A tyrosine on a strand of the target, a VRR-NUC domain-containing protein from environmental samples, offers a binder both an aromatic ring and a hydroxyl. Nearby helices and loops carry acidic side chains.

Target sequence: MDSHSEYELQVAVCKYLKYKYPNILFRSDLGGIRLTKGLAIKAKRIQHSKGFPDLFIYSQSKDKRYNGLAIELKAKDIFKKDGTLKKSEHLEHQQRVIDYLNVNNYYASFAVGFDEARTIIDNYL

Starting nanobody: QVQLVETGGGLVQAGGSLRLSCAASGSTFRIKAMGWFRQAPGKEREFVATIVTLAGRTYYADSVKGRFTISRDNGKNMVYLQMHSLKPEDTAIYYCAAARLTRGTGEEYFDYWGQGTQVTVSS

Predicted complex (target, then binder):
């Protein structure tokens, strides 16, 4: 997976949020942006761990059951035909973070491509 | 505690269509995926289709792809299975199932099960 194409997806989703939901607060992670070695060391010291979702929306869901929305954006398909993740320790770590959020009254999910991300956001808000 | 109730089963001639419905009630906020499985007499229960909530991502067994469509009504916690071009080999008890986490399409990933509805396809 090309990190450049994931960055472009992240830009598109952030633009969509700003356009359609201008009053919604969100935070987008800088994970797709290349950092110098010095900046990467500093960033690591103030972050909990790898694998946090790219996008976090600080709003209750439409039905008020969830206290926030977390989306891990993927530019390419990450699922096998049986719905399980393709073999990758990185993806499995991201799944564990998503599971943690889901059991703690957030909605968290991967989103493959812009249309899937948009669908999740629109159904949530 | 989640309860699932299937409706829409029945007898249909080959080539015909049916629409199955599944209503979820109880602690439905815990559901992250819903789906359909089926079991023919003397055979193991097999995966038919699943849909991930909010994302709308769907998965289908190869044997039904192109003929069956799963969909969900987010506001009413309903999942549907629209079946077209039915064949005698589609004859089975169809079960609605729901999962608390999205881990895959295997039956081991589904936490809640309905009692099933019979679909019979005559030639």
């Amino acid at each position: 997976m090309d990190s450049h194409s994931e960055y472009e997806l992240q830009v598109a989703v952030c633009k969509y949020l700003k356009y359609k939901y201008p009053n919604i607060l969100f935070r987008s992670d800088l994970g797709g942006i290349r950092l110098t070695k010095g900046l990467a060391i500093k960033a690591k010291r103030i972050q909990h761990s790898k694998g946090f979702p790219d996008l976090f929306i600080y709003s209750q869901s439409k039905d008020k059951r969830y206290n926030g929305l977390a989306i891990e954006l993927k530019a390419k398909d990450i699922f096998k035909k049986d719905g399980t993740l393709k073999k990758s320790e990185h993806l499995e770590h991201q799944q564990r973070v998503i599971d943690y959020l889901n059991v703690n009254n957030y909605y968290a999910s991967f989103a493959v491509g812009f249309d899937e991300a948009r669908t999740i956001i629109d159904n949530y808000l | 505690q989640v309860q699932l109730v299937e409706t829409g089963g029945g007898l249909v001639q080959a080539g015909g269509s049916l629409r199955l419905s599944c209503a979820a009630s109880g602690s439905t906020f815990r559901i992250k995926a819903m789906g359909w499985f089926r079991q023919a007499p003397g055979k193991e229960r097999e995966f038919v289709a699943t849909i991930v909530t909010l994302a709308g991502r769907t998965y289908y067994a190869d044997s039904v792809k192109g003929r069956f469509t799963i969909s969900r009504d987010n506001g009413k916690n309903m999942v549907y299975l629209q079946m077209h071009s039915l064949k005698p080999e589609d004859t089975a008890i169809y079960y609605c199932a729901a999962a608390r986490l999205t881990r895959g399409t295997g039956e081991e990933y589904f936490d809640y099960w309905g009692q099933g509805t019979q679909v019979t396809v005559s030639s």

Every structure and binding outcome here is computed, not measured. Numbering runs sequentially along each chain, without an antibody scheme. The tyrosine is the target's Tyr107, which initially meets the binder's Lys32, Thr53 and Leu54. Each candidate adds mutations to the reference, the best design so far.

Does R57K/L101R/T102S reduce the binder's affinity for the target?

Prediction: Yes, affinity seems to decrease. The binder's Arg57 in CDR2 forms a salt bridge with the target's Glu116 and lies against Phe79, while in CDR3 its Leu101 meets the target's Asp99 and its Thr102 grazes Gln95. The candidate has no reliable pose, so keeping one positive charge and adding another is evidently not enough.

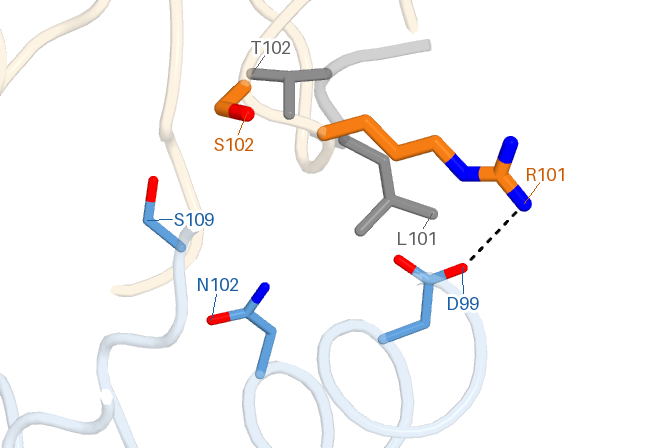
L101R/T102S near the target's Asp99, Asn102 and Ser109, with old side chains gray, new ones orange and target residues blue. Dashes in these pictures mark polar contacts in a single prediction; some don't hold up in repeat predictions, and the text doesn't count them.

Does R57I/Y59L damage binding?

Prediction: It does; modelled binding suffers badly. No dependable pose emerges. Isoleucine cannot replace Arg57's salt bridge, and leucine lacks the flat ring that Tyr59, also in CDR2, rests on the target's Gly83. Either loss could matter.

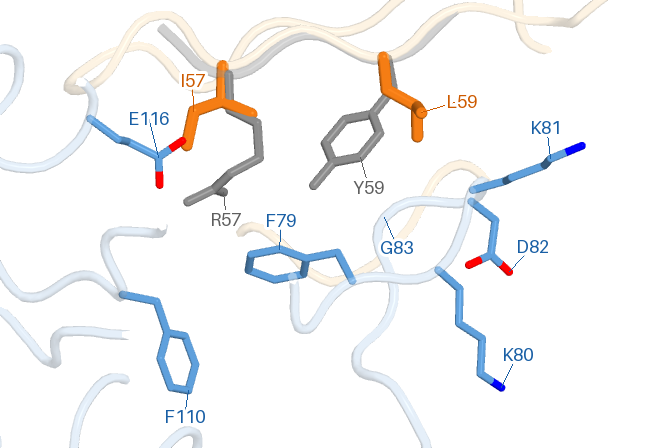
R57I/Y59L, overlaid on the reference pose, near the target's Phe79, Gly83 and Glu116.

Is the nanobody a worse binder after L101F/T102V than the reference is?

Prediction: No, it is expected to bind better. Phe101 keeps leucine's contact with the target's Asp99 and also reaches Val103, while Val102 still only brushes Gln95. The ring may cover more of this helix, although the mutations are not tested separately. This becomes the reference.

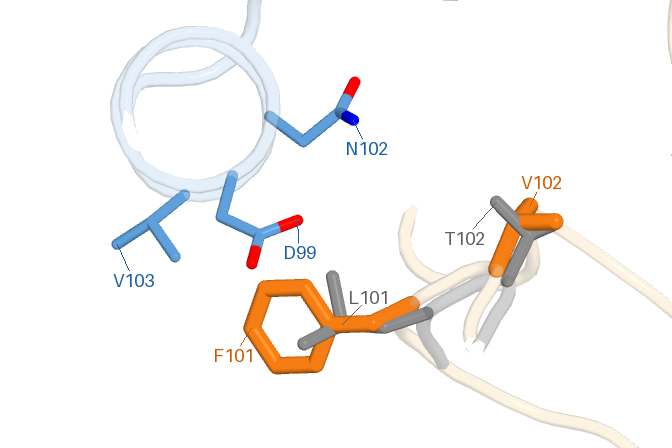
L101F/T102V beside the target's Asp99, Asn102 and Val103.

Does Y59V/G104E lower affinity?

Prediction: Yes, affinity seems to fall sharply. The complex cannot be modelled with confidence. Valine removes Tyr59's ring, and glutamate puts bulk and negative charge where CDR3's Gly104 skims the target's Asp82, Gly83 and Thr84, possibly causing crowding or repulsion.

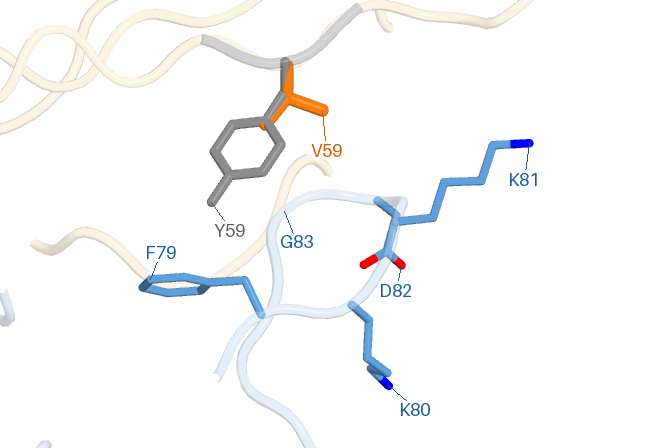
Y59V beside the target's loop from Phe79 to Gly83.

Does I31V/A55V/Y59D harm binding?

Prediction: It does; computed binding suffers greatly. In the reference, CDR1's Ile31 hardly meets the target's Tyr66, and CDR2's Ala55 sits against Glu116 and Ile120. With no reliable pose the cause is uncertain, but trading Tyr59's ring for an acid near the target's Asp82 is a plausible one.

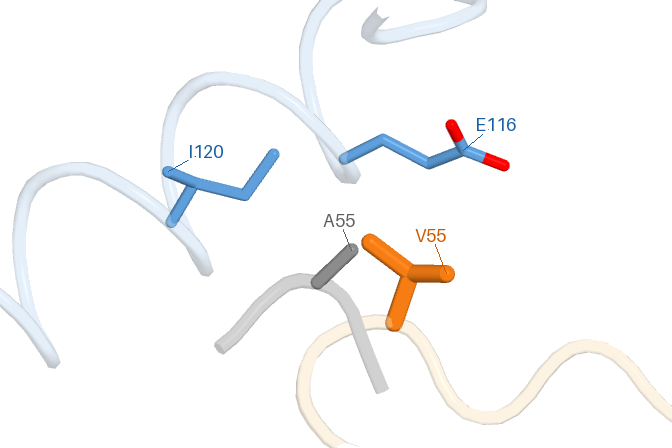
A55V beside the target's Glu116 and Ile120.

Does L54M/Y109K make a worse binder than the reference?

Prediction: No, it should bind about the same. Met54 keeps leucine's contacts with the target's Tyr107, Asn123 and Tyr124 but loses Ile120. CDR3's Lys109 gives up a marginal contact with the target's Thr84. Elsewhere, the binder's Lys32 gains a hydrogen bond to the target's Tyr66, Thr53 loses its bond to Tyr107, and Phe101 loses its packing. The contacts do not explain the even result, and the reference stays.

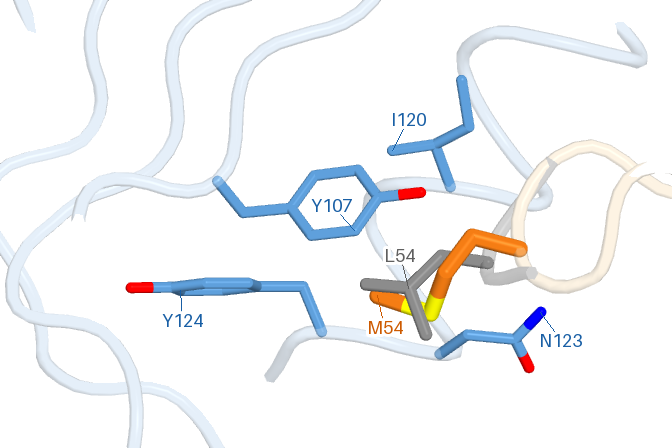
L54M among the target's Tyr107, Ile120, Asn123 and Tyr124.

Does V52I/L54P/A55S reduce affinity?

Prediction: No, affinity seems to increase. Pro54 lies against the target's Tyr107 and Ser109, giving up leucine's contacts with Ile120, Asn123 and Tyr124. Ser55 keeps alanine's partners, and position 52 still makes no lasting contact. Thr53 loses its hydrogen bond, but CDR1 gains several: Arg30 to the target's Asn105 and Asn102 backbone, and Lys32 to Tyr66. A stiffer CDR2 may seat the binder better. All three mutations carry forward.

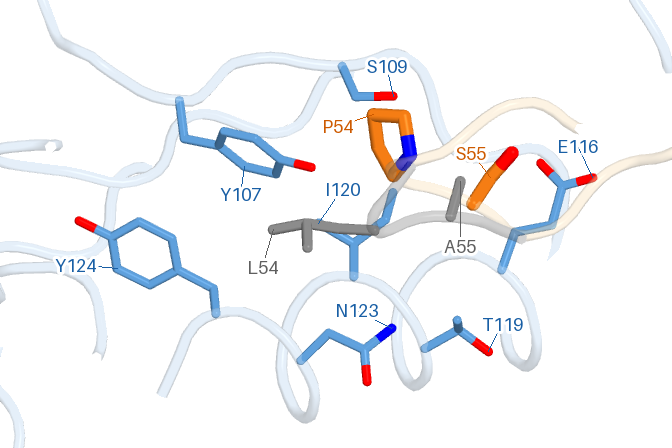
L54P/A55S near the target's Tyr107, Ser109, Glu116 and Ile120.

Does S55P/R57N/R103V damage binding?

Prediction: It does; modelled binding suffers severely. No convincing pose remains. In the reference, Arg57 pairs with the target's Asp77 and Glu116, and CDR3's Arg103 with Asp99. Neutral replacements cannot form these salt bridges, and a second consecutive proline may distort CDR2.

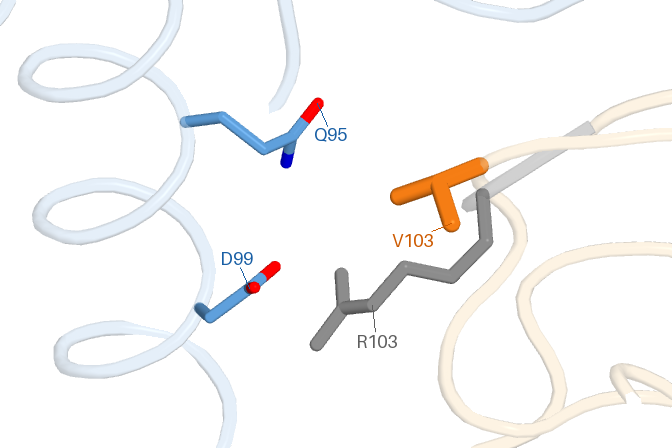
R103V, overlaid on the reference pose, near the target's Gln95 and Asp99.

Is the nanobody a worse binder after P54I/S55P/G104D?

Prediction: Yes, it is expected to bind far worse. Its placement becomes uncertain. Shifting the proline by one position may disturb CDR2's fit against the target's Tyr107 and Ile120, while Asp104 would bring like charges together near the target's Asp82.

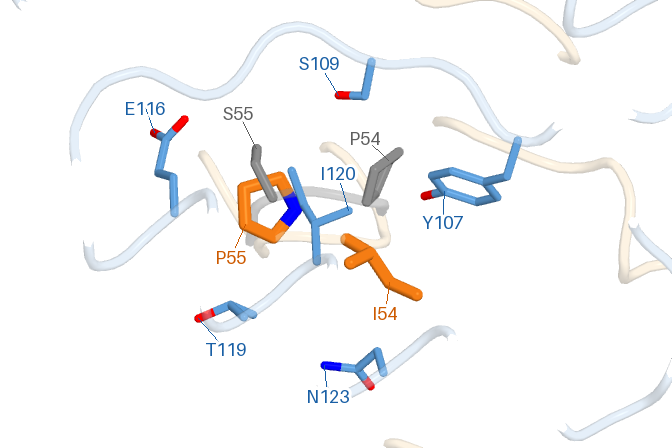
P54I/S55P near the target's Tyr107, Ser109, Glu116 and Ile120.

Does F101L/G104A weaken affinity?

Prediction: Yes, affinity seems to drop steeply. There is no trustworthy pose. Leucine removes the ring that reaches the target's Val103, but the starting design docks with leucine there. Suspicion therefore falls on Ala104: this spot may need glycine's small size or backbone freedom.

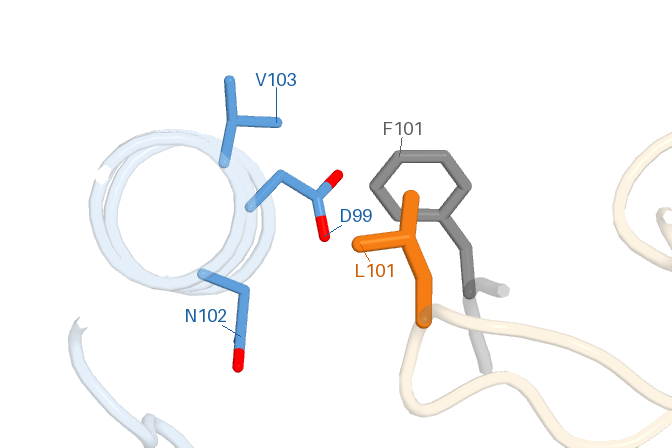
F101L beside the target's Asp99, Asn102 and Val103.

Does R30S/G104K impair binding?

Prediction: It does; computed binding suffers heavily. No reliable complex forms. Serine is probably too short for Arg30's hydrogen bonds to the target's Asn102 and Asn105. Position 104 has now fared poorly with acidic, neutral and basic side chains, suggesting a problem of shape, though other mutations always accompany it.

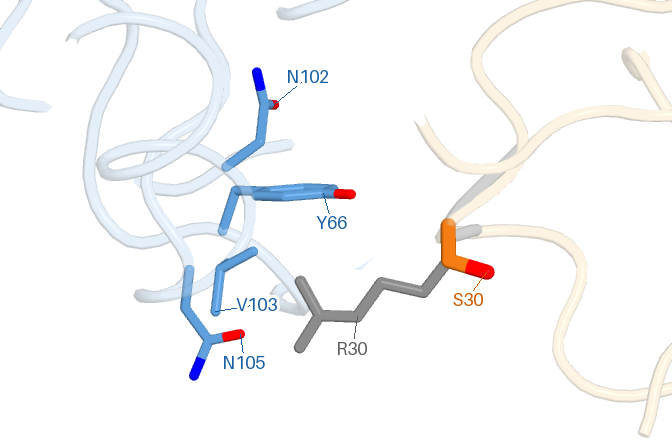
R30S, overlaid on the reference pose, near the target's Tyr66, Asn102 and Asn105.

Does F29Y/R57S make a worse binder?

Prediction: Yes, it should bind much worse. The pose is unresolved. CDR1's Phe29 rests on the target's Arg65 and Tyr66, and tyrosine adds only a hydroxyl. Losing Arg57's salt bridges seems the likelier cause.

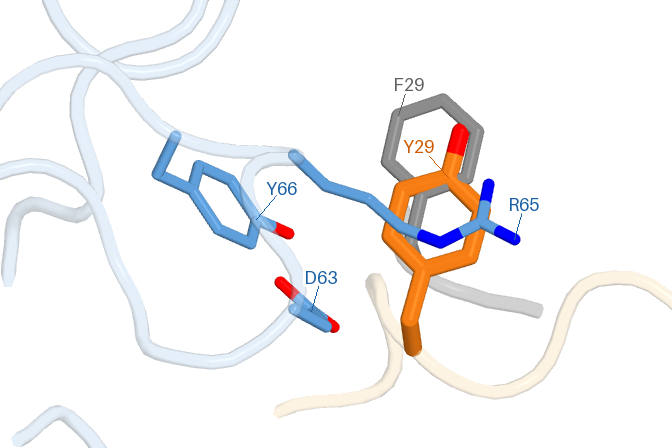
F29Y beside the target's Asp63, Arg65 and Tyr66.

Does T53V/S55T reduce affinity?

Prediction: No, affinity seems to rise. Val53 grazes the target's Tyr107 as threonine did, and Thr55 keeps serine's contacts with Glu116 and Ile120, so the contacts do not explain the gain. Thr53's hydroxyl had already lost its bond to the target, and Thr55's extra methyl may fit more snugly. This becomes the reference.

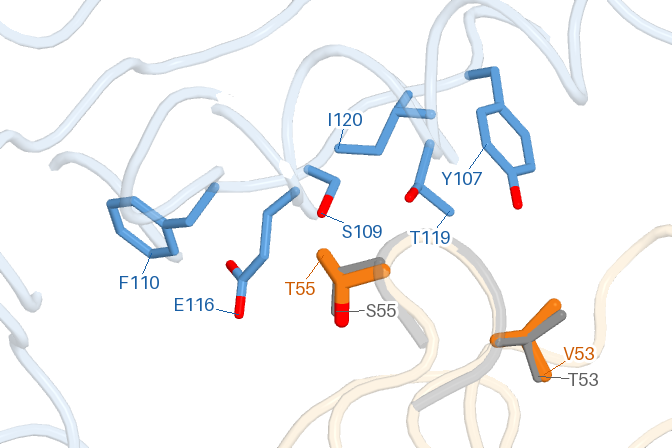
T53V/S55T near the target's Tyr107, Glu116 and Ile120.

Does F29N/K32I damage binding?

Prediction: It does; modelled binding suffers badly. No firm pose is found. Asparagine lacks Phe29's broad surface, and isoleucine cannot make the hydrogen bond to the target's Tyr66 that Lys32 supplies while lying along Asn102 and Tyr107.

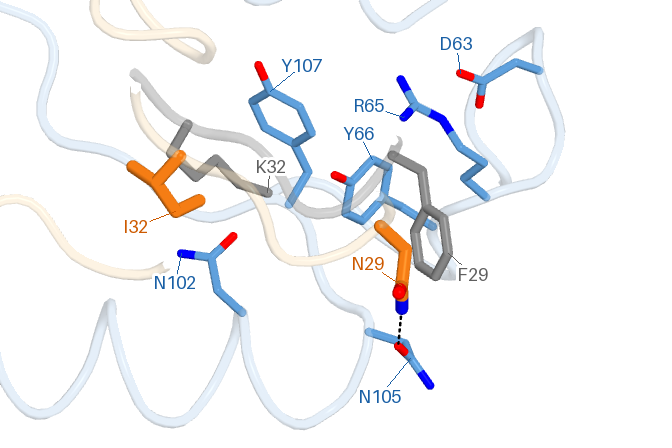
F29N/K32I near the target's Arg65, Tyr66, Asn102 and Tyr107.

Is the nanobody a worse binder after F29E/V53W/V102T?

Prediction: Yes, it is expected to bind far worse. Glu29 gains a salt bridge to the target's Arg65 and keeps the backbone hydrogen bond to Tyr66, but no longer packs against that tyrosine. Bulky Trp53 makes no lasting contact, and Thr102 brushes the target's Gln95 as valine did. A new salt bridge does not guarantee a better design.

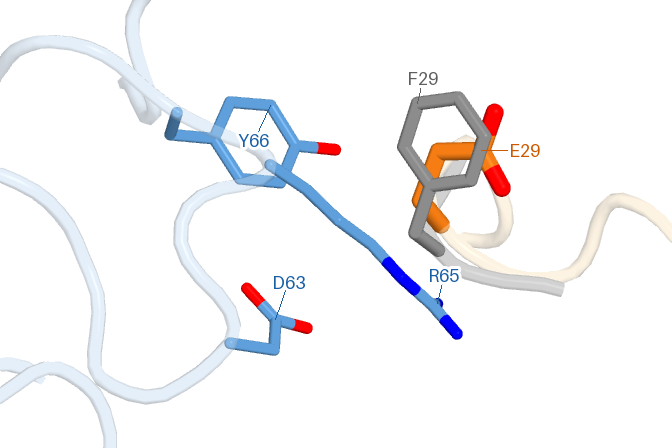
F29E beside the target's Asp63, Arg65 and Tyr66.

Does K32I/T105Y/Y109L lower affinity?

Prediction: Yes, affinity seems to fall a long way. The candidate has no dependable pose. Besides Lys32's hydrogen bond, it alters CDR3's Thr105, which bonds to the backbone of the target's Asp82, a close fit that tyrosine may disrupt. The binder's Tyr109 contributes little direct contact, so its replacement probably matters less.

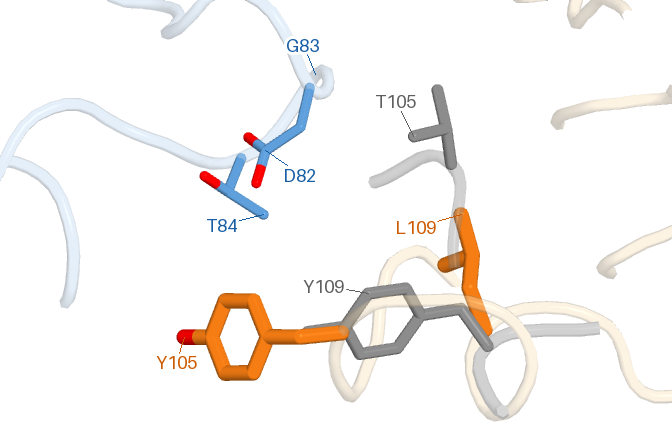
T105Y/Y109L, overlaid on the reference pose, near the target's Asp82, Gly83 and Thr84.

Does T55I/R103S/G104V harm binding?

Prediction: It does; computed binding suffers greatly. Docking is again uncertain. Isoleucine adds bulk against the target's Glu116 and Ile120, serine removes the salt bridge to Asp99, and valine replaces Gly104. Their effects cannot be separated.

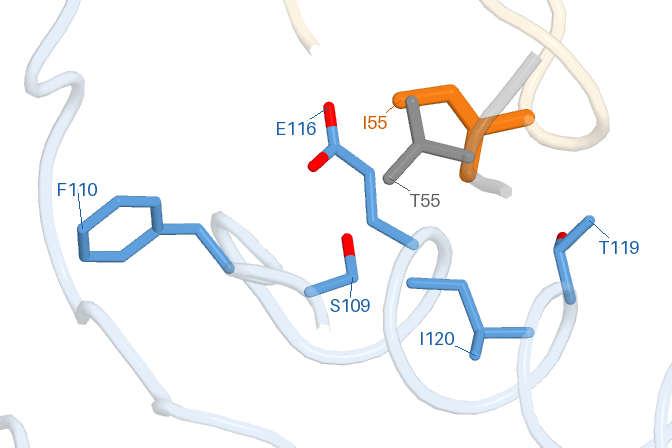
T55I near the target's Glu116, Thr119 and Ile120.

The best design carries V52I/T53V/L54P/A55T/L101F/T102V. It has a confidently modelled interface and is predicted to bind far better than the start.

Final sequence: QVQLVETGGGLVQAGGSLRLSCAASGSTFRIKAMGWFRQAPGKEREFVATIIVPTGRTYYADSVKGRFTISRDNGKNMVYLQMHSLKPEDTAIYYCAAARFVRGTGEEYFDYWGQGTQVTVSS

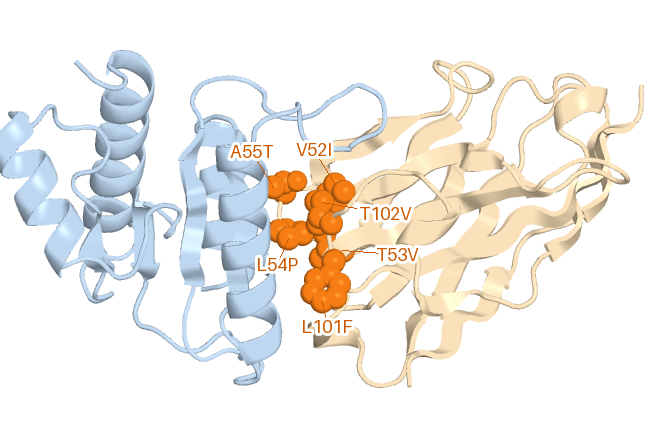
The final complex, target pale blue and binder pale orange, with side chains that differ from the start as orange spheres.

What does this target want from a binder?

The predictions favor arginines at binder positions 57 and 103, facing the target's Asp77, Glu116 and Asp99. They favor aromatic rings at 29, 59 and 101, against the target's Tyr66, Gly83 and Val103 respectively. CDR1's long Arg30 and Lys32 supply hydrogen bonds, and compact Pro54 and Thr55 fit the patch between the target's Tyr107 and Ile120. Gly104 and Thr105 suit the close approach to the target's Asp82 loop.

The predictions discourage removing those charges or rings, adding any side chain at 104, or placing proline at 55 or tryptophan at 53. Because every candidate combines mutations, these preferences are inferences about individual positions.